# Predicted effects of sequence changes in a nanobody against a PemK/MazF family toxin

Target, a type II toxin-antitoxin system PemK/MazF family toxin from Bacteria (possibly one domain of it): MSIYKQRDIVLVPFPFSDLSGRKVRPVLILSNDSYNQRSADVIVCGLTTNLKPTPYSIIIDVTDVEQVGTLRHRSKIKVDAIASLEQSILIKRIARLKASVFEQVLAMLYRLIEPSSN

Starting nanobody, numbered sequentially from its first residue: QVQLQESGGGLVQAGGSLRLSCAASGGTSDIDIMGWFRQAPGKEREFVAASNLNNGYTYYADSVRGRFTISRDNAKNTVYLEMNSLKPEDTAVYYCAALVVVYTPGGYYSEFPFWGQGTQVTVSS

Computed backbone of the complex, before any changes:
């Protein structure tokens, strides 16, 4: 049974991190709690400390999360950097995005995937 | 500084069982993953089993799946390796390992491994 919830910010291994160094990345869980309990996977999007403005991204700071662990600096949520990850590779939850900020993520995700007008 | 204290190694007949223990102590207990590696003479150290202490997920090398079970003591940072149906090829020094993931300067989360001293397991035919 999954212990991970929607809006959790969790750490995952950086791809090939054991080959290139010991880096671990935060991701935001997008998938809802029902999905997370029924699937071996979660749907996520990436976070980065590179704050350069890009489309489909949201800058957050420590006041935008409910602290569980050590999210200690401003981050950029890359809403378009979506992936499906096996729950077995998740290391730990470090924060949970506040619901009001998560609504902004949902609005941005909808804009990303909605059909183009005209 | 994380210190790992192993116990339970020894000599056992083929088909027998052993239970290894590894307790973590020292300066910090923010250990995220604990597990076991082994090294036979003349071979490279290989992964055996691990447990994610945050979510309870367990991982096994194919060579031990179904025979070995990793478990933990919720009261302490302690993991156990129950080794059943032991074979002579399981003979090795078994090392406990712990992985701590922390925020480091430069804006990265980094893994820091810690290792035990090893305990000998010998399976006689």
């Amino acid at each position: 049974m999954s212990i991970y919830k929607q809006r959790d910010i969790v750490l995952v291994p950086f791809p090939f991190s054991d080959l290139s160094g010991r880096k671990v990345r935060p991701v935001l869980i997008l998938s809802n709690d029902s999905y997370n309990q029924r699937s071996a996977d979660v749907i996520v999007c990436g976070l980065t400390t590179n704050l350069k403005p890009t489309p489909y991204s949201i800058i957050i700071d420590v006041t935008d999360v409910e602290q569980v662990g050590t999210l200690r600096h401003r981050s950029k949520i890359k809403v378009d950097a979506i992936a499906s990850l096996e729950q077995s590779i998740l290391i730990k939850r470090i924060a949970r995005l506040k619901a009001s900020v998560f609504e902004q993520v949902l609005a941005m995700l909808y804009r990303l995937i909605e059909p183009s007008s005209n | 500084q994380v210190q790992l204290q192993e116990s339970g190694g020894g000599l056992v007949q083929a088909g027998g069982s052993l239970r290894l223990s590894c307790a973590a102590s020292g300066g910090t207990s923010d250990i995220d993953i604990m597990g076991w590696f082994r090294q036979a003479p003349g071979k490279e150290r290989e992964f055996v089993a691990a447990s994610n202490l945050n979510n309870g997920y367990t991982y096994y090398a194919d060579s031990v799946r179904g025979r070995f079970t990793i478990s933990r003591d919720n009261a302490k940072n302690t993991v156990y390796l129950e080794m059943n149906s032991l074979k002579p090829e399981d003979t090795a020094v078994y090392y406990c390992a712990a992985l701590v993931v922390v925020y480091t300067p430069g804006g990265y989360y980094s893994e820091f491994p810690f290792w035990g001293q090893g305990t000998q397991v010998t399976v006689s035919s």

The structures and binding outcomes reported here were all computed from structural models; none was measured.

## Y57F and Y103Q

The first variant combined two changes to the starting design, which served as the initial running best. Y57, in CDR2, packed on target S88. Y103, in CDR3, hydrogen-bonded to target H73 and packed against it. With both changes made to the binder, the predicted outcome for binding was an improvement, and the variant became the running best. F57 packed on target Q87 as well as S88, while Q103 kept only marginal contact with T70, R72 and H73. F57 kept the aromatic ring, which probably suited this patch, but the contacts lost at 103 do not explain a gain, and the two effects were not separated.

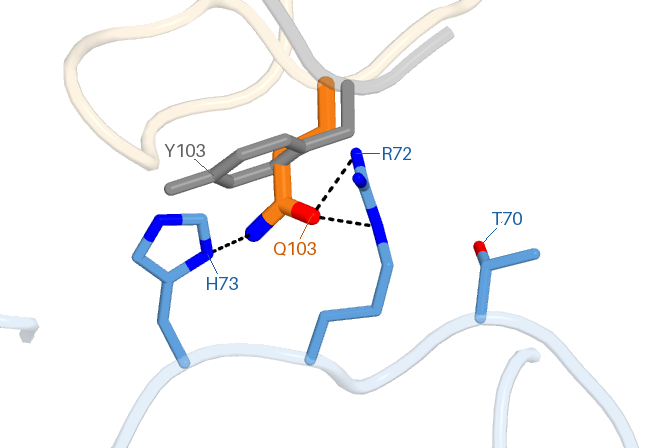
Close-up of Y103Q, with the old side chain in gray, the new one in orange and target residues T70, R72 and H73 in blue. Each close-up shows one of several predicted models, with close polar atoms joined by dashes; the text follows the consensus of the predictions, so the two can differ.

## Y59E and E111D

Y59, in CDR2, hydrogen-bonded to the backbone of target S88 and packed on that residue. E111, late in CDR3, paired backbone to backbone with target R22 and packed on V24. The Y59E and E111D variant was scored against the running best, and its predicted binding was judged far worse, so it was set aside. The model gave no reliable placement for either new residue. Glutamate at 59 lacks the aromatic ring that had covered S88, which may have contributed, but the pair leaves the share of each change unknown.

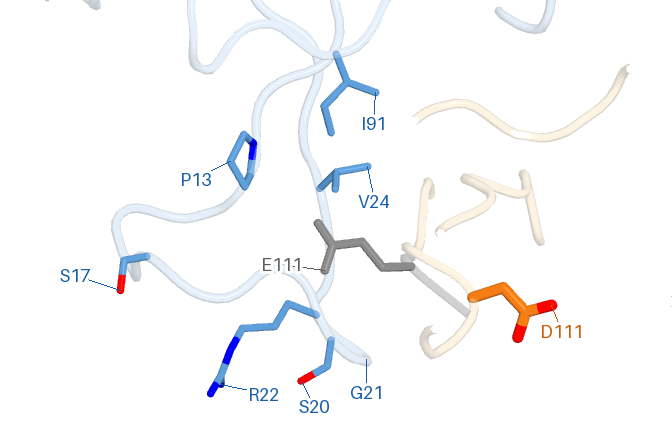
Close-up of E111D, with target residues including R22, V24 and I91.

## F57L and S110D

F57 packed on target Q87 and S88, and S110, in CDR3, hydrogen-bonded to the backbone of target R22. Predicted affinity for the F57L and S110D variant went down by a large margin, and the running best was unchanged. Neither new side chain was placed with confidence. Leucine is greasy like phenylalanine but has no flat ring, a plausible source of some of the loss. An acid at 110, close to the basic residues R22 and K23, might have been expected to help, so charge alone does not account for the result.

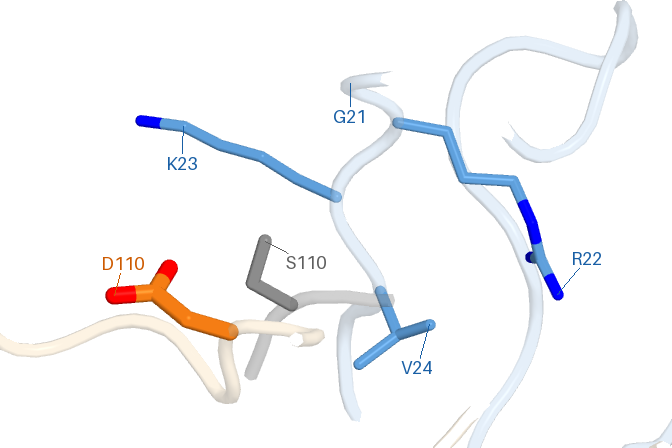
Close-up of S110D, with target residues G21, R22, K23 and V24.

## S110F

This variant changed position 110 alone, replacing the serine that hydrogen-bonded to the backbone of target R22. The predicted binding outcome for S110F, with the running best as the point of comparison, was a wash, and the design was not carried forward. F110 gave up the hydrogen bond and packed on target K23 instead. Elsewhere, the backbone of P105 gained a hydrogen bond to H73, while that of V101 lost one to K92. These exchanges may roughly have cancelled out.

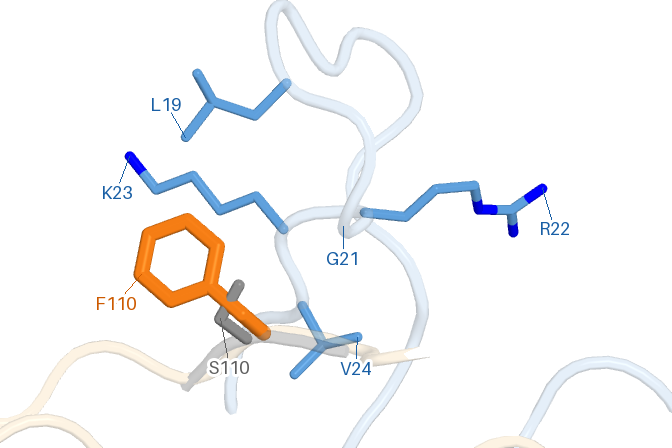
Close-up of S110F, with target residues including L19, R22, K23 and V24.

## G107P and S110F

Here S110F was combined with a change at G107, a CDR3 residue that made only slight contact with target T49 and H73. S110 again started with its hydrogen bond to the backbone of R22. With these two changes made to the binder, the predicted outcome was a steep decline, and the running best stood. P107 kept a faint contact with T49, while F110 packed on K23, V24 and I91. I33 and Y59 also gained packing on L19. The added contacts do not explain the loss. Since S110F alone was predicted neutral, suspicion falls on the rigid proline at 107, or on the combination.

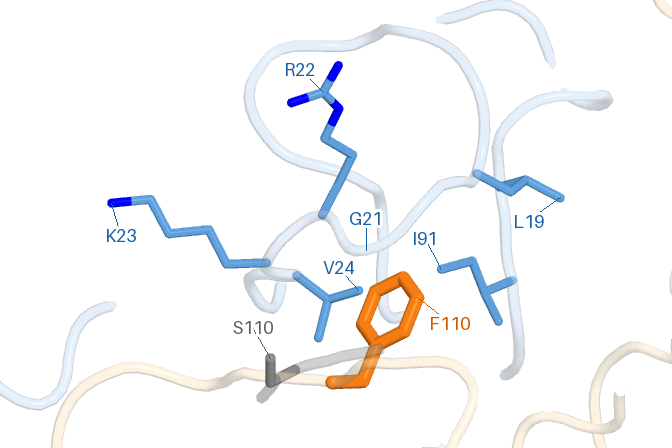
Close-up of S110F in the variant that also carries G107P, with target residues including R22, K23, V24 and I91.

## P105K

P105, in CDR3, lay at the margin of the interface, near target H73. The P105K variant was scored against the running best, and its predicted binding was judged equivalent, so the running best was kept. K105 also made only slight contact with H73. A side chain that engages the target so little, before and after, would be expected to have little influence, even when a charge is added.

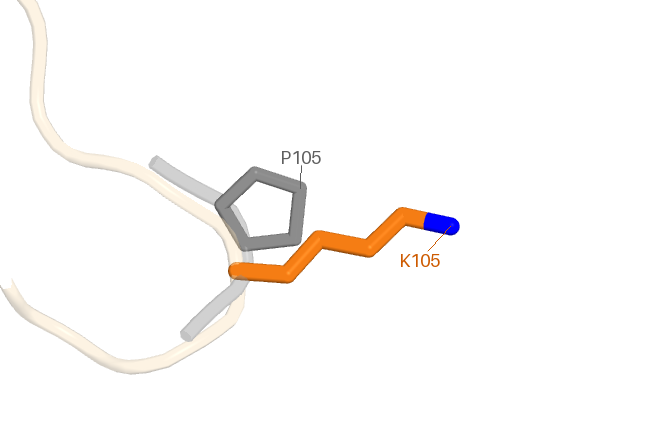
Close-up of P105K, where no target residue is close enough to be drawn.

## N55L and G107P

N55, in CDR2, packed on target I3 and Y4, hydrogen-bonded to Y4 and also hydrogen-bonded to the backbone of L90. G107 made its slight contact with T49 and H73. Predicted affinity for the N55L and G107P variant went down sharply, and the design was dropped. Neither new residue had a dependable position in the model. Leucine cannot form the hydrogen bonds that asparagine made, a likely cost, although the proline at 107 may have contributed as well.

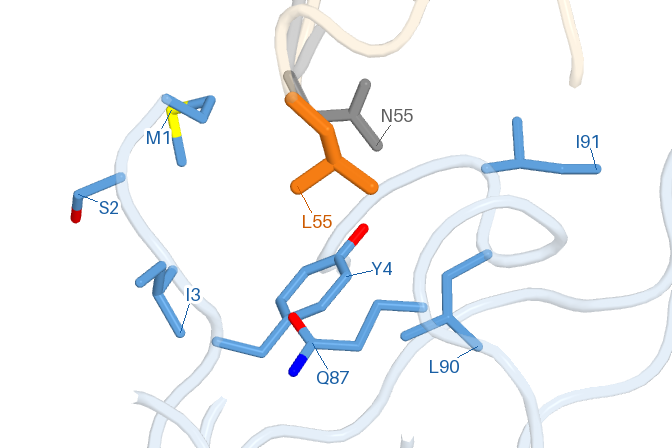
Close-up of N55L, with target residues including I3, Y4, L90 and I91.

## N52A and N55S

N52, in CDR2, hydrogen-bonded to the backbone of target L90 and I91. Its neighbor N55 held the contacts with I3, Y4 and L90 described above. The predicted binding outcome for N52A with N55S, set against the running best, was a heavy loss, and the running best remained in place. The placement of both residues was uncertain. Alanine has no polar group with which to replace the hydrogen bonds of N52, and serine is shorter than asparagine, so both changes plausibly weakened this polar contact.

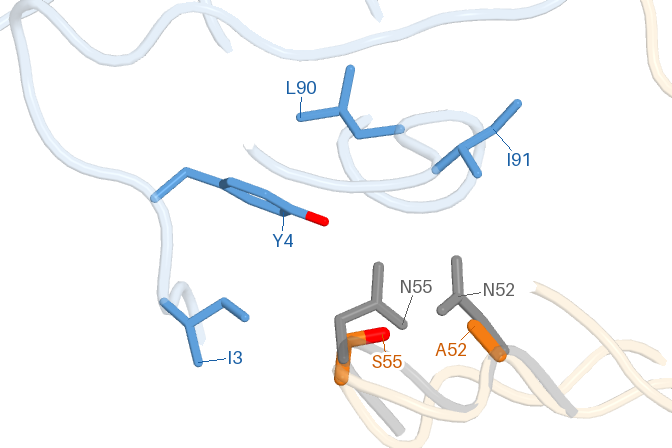
Close-up of N55S and N52A, with the variant laid onto the earlier design's pose and target residues I3, Y4, L90 and I91 drawn.

## D32T and N52I

D32, in CDR1, formed a salt bridge with target K92 and packed on I91 and K92. N52 again supplied hydrogen bonds to the backbone of L90 and I91. With both changes made to the binder, the predicted outcome was a large decline, and neither was retained. The model did not settle on a trustworthy position for T32 or I52. Threonine carries no charge to pair with K92, and isoleucine cannot hydrogen-bond through its side chain. Either loss could matter, and the variant does not separate them.

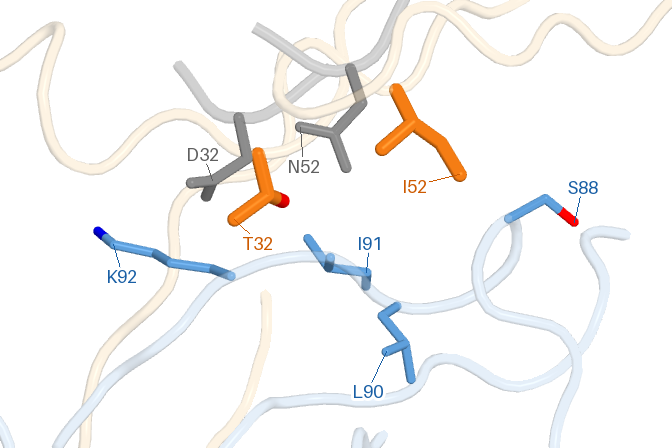
Close-up of D32T and N52I, with target residues S88, L90, I91 and K92.

## G107Y

G107 was next changed on its own, from its slight contact with target T49 and H73. The G107Y variant was scored against the running best, and its predicted binding was judged worse, so glycine was kept. Y107 formed no lasting contact with the target. A large side chain that gains no partner may simply be hard to accommodate where glycine had been.

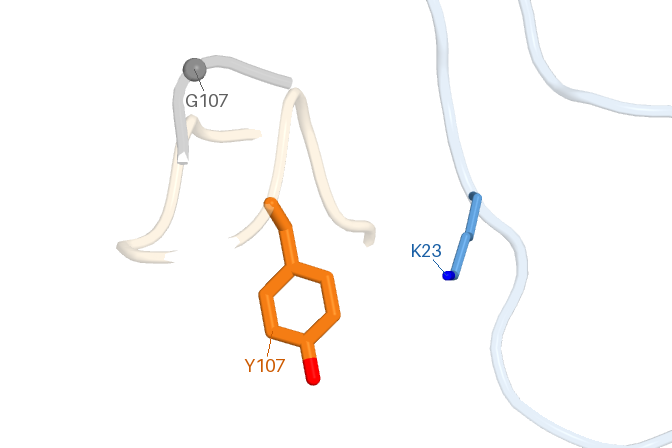
Close-up of G107Y, with the old binder laid onto the new pose and target residue K23 drawn.

## L99M

L99, early in CDR3, packed on target L19. Predicted affinity for the L99M variant went down, and the change was not kept. M99 packed on I91 instead, and the whole pose shifted. Y108 took over packing on L11 and V24 and the backbone pairing with V24, while Y109 lost its packing on those two residues. V101 also lost its backbone hydrogen bond to K92. Methionine is longer and more flexible than leucine, which may have disturbed the fit around L19.

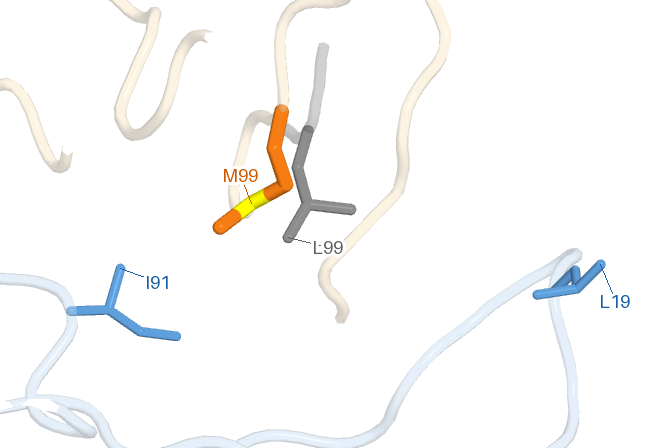
Close-up of L99M, with target residues L19 and I91.

## I33Y

I33, in CDR1, had no lasting contact with the target in the running best. The predicted binding outcome for I33Y, compared with that design, was a gain, and the variant became the new running best. Y33 packed on target I91. The larger aromatic side chain probably added contact with a greasy residue that isoleucine had left uncovered.

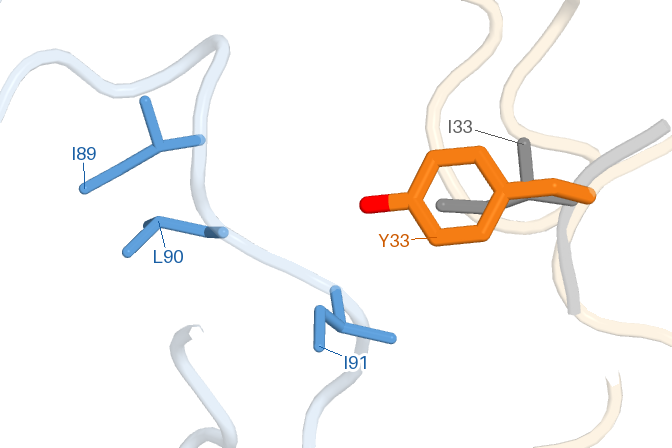
Close-up of I33Y, with target residues I89, L90 and I91.

## Q103I

Q103, introduced earlier in place of tyrosine, made marginal contact with target R72 and H73. When Q103I was made to the binder, the predicted outcome was a marked decline, and the running best kept its glutamine. I103 retained only a slight contact with R72. S110 gained a hydrogen bond to the backbone of R22, while V101 lost its backbone bond to K92. A greasy side chain is a poor match for the polar R72 and H73, but such small contact changes do not explain so large a loss.

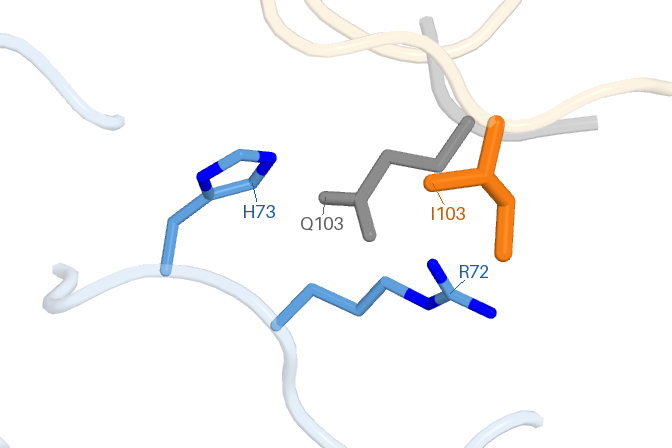
Close-up of Q103I, with target residues R72 and H73.

## E111L

E111 packed on target V24 in the running best. The E111L variant was scored against that design, its predicted binding was judged better, and it was carried forward. L111 kept the packing on V24 and paired backbone to backbone with R22. Y33 gained packing on L19, and F47, a framework residue, on D18. V101 exchanged its packing on V24 for packing on L11 and lost its backbone hydrogen bond to K92. Leucine, being greasy and uncharged, probably suits V24 better than glutamate does.

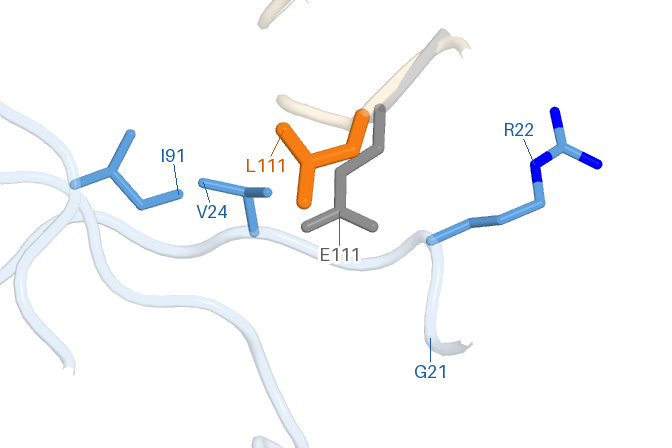
Close-up of E111L, with target residues G21, R22, V24 and I91.

## Y59H and G106P

Y59 hydrogen-bonded to the backbone of target S88 and packed on it, while G106, in CDR3, made slight contact with T49 and H73. Predicted affinity for the Y59H and G106P variant went up, and it became the running best. H59 preserved both contacts with S88, and P106 packed on R72. Y108 gained a hydrogen bond to T49 and packing on it, and L111 gained packing on I91, while the backbone of P105 lost its bond to H73. The new CDR3 contacts may account for the gain, but the two changes were not tested apart.

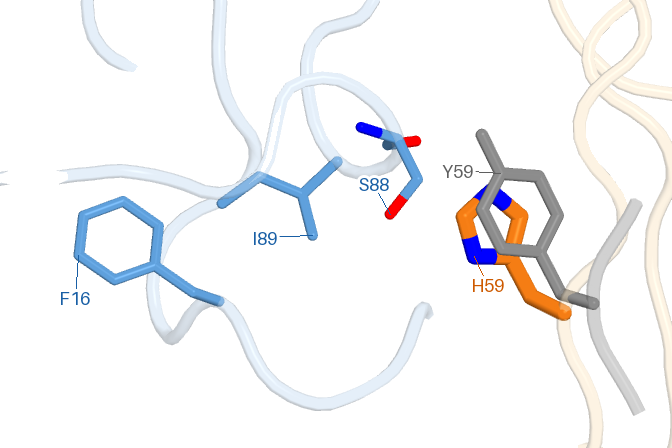
Close-up of Y59H, with target residues F16, S88 and I89.

## P113W

P113, at the end of CDR3, packed on target R22. The predicted binding outcome for P113W, with the running best as the point of comparison, was a severe loss, and proline was retained. W113 had no lasting contact with the target. F47 and L99 lost their packing on L19, and V101 lost its packing on L11, although V101 regained contact with V24 and K92, and F57 with Q87. Tryptophan is far bulkier than proline and probably disturbed the neighboring packing.

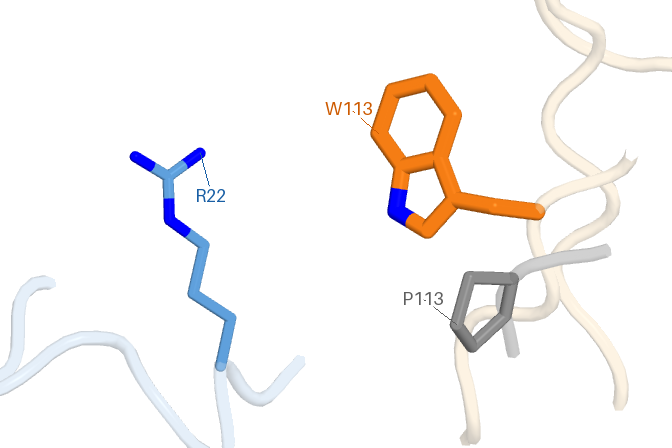
Close-up of P113W, with target residue R22.

## The resulting design

The best design overall was the Y59H and G106P variant, which also carried Y57F, Y103Q, I33Y and E111L. Its binding was predicted to be far better than that of the starting nanobody, though whether it binds in reality is unknown.

Final nanobody: QVQLQESGGGLVQAGGSLRLSCAASGGTSDIDYMGWFRQAPGKEREFVAASNLNNGFTHYADSVRGRFTISRDNAKNTVYLEMNSLKPEDTAVYYCAALVVVQTPPGYYSLFPFWGQGTQVTVSS

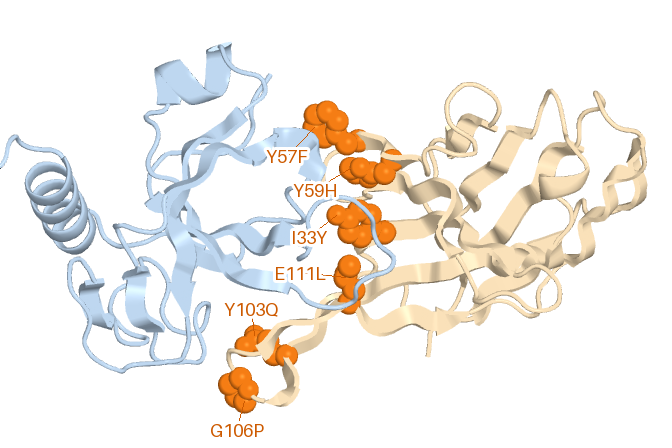
The whole final complex, with the target in pale blue, the binder in pale orange and the side chains that differ from the start shown as orange spheres.

## What this target wants from a binder

The predictions favor a polar CDR1 and CDR2 edge facing target residues L90 to K92. D32 offers a negative charge to K92, while N52 and N55 supply side-chain hydrogen bonds to the target backbone, and N55 also reaches Y4. Every variant that altered these positions was predicted far worse, but always with two changes together, so their individual weights remain uncertain. N54 makes similar contacts but was never varied.

Beside S88, aromatic side chains are favored. Phenylalanine at 57 and histidine at 59 both appeared in improved designs, whereas leucine at 57 and glutamate at 59 appeared in poor ones, again within pairs.

The greasy patch formed by L11, L19, V24 and I91 calls for nonpolar or aromatic side chains. The clearest support comes from the single changes I33Y and E111L, both predicted to help. L99 was preferred to methionine, and P113 to tryptophan. Y109 also packs here but was not tested.

In the CDR3 loop, the predictions advise against filling position 107: tyrosine alone was unfavorable, and proline appeared only in poor pairs. Proline at 106 was part of an improved pair. Glutamine at 103 was strongly preferred to isoleucine, for reasons the contacts leave unclear. Positions 105 and 110 tolerated lysine and phenylalanine, respectively, without predicted benefit.

Counting contacts is not enough. The G107P and S110F variant gained packing yet was predicted far worse, and the backbone hydrogen bond from V101 to K92 was lost in an improved design and regained in a poor one.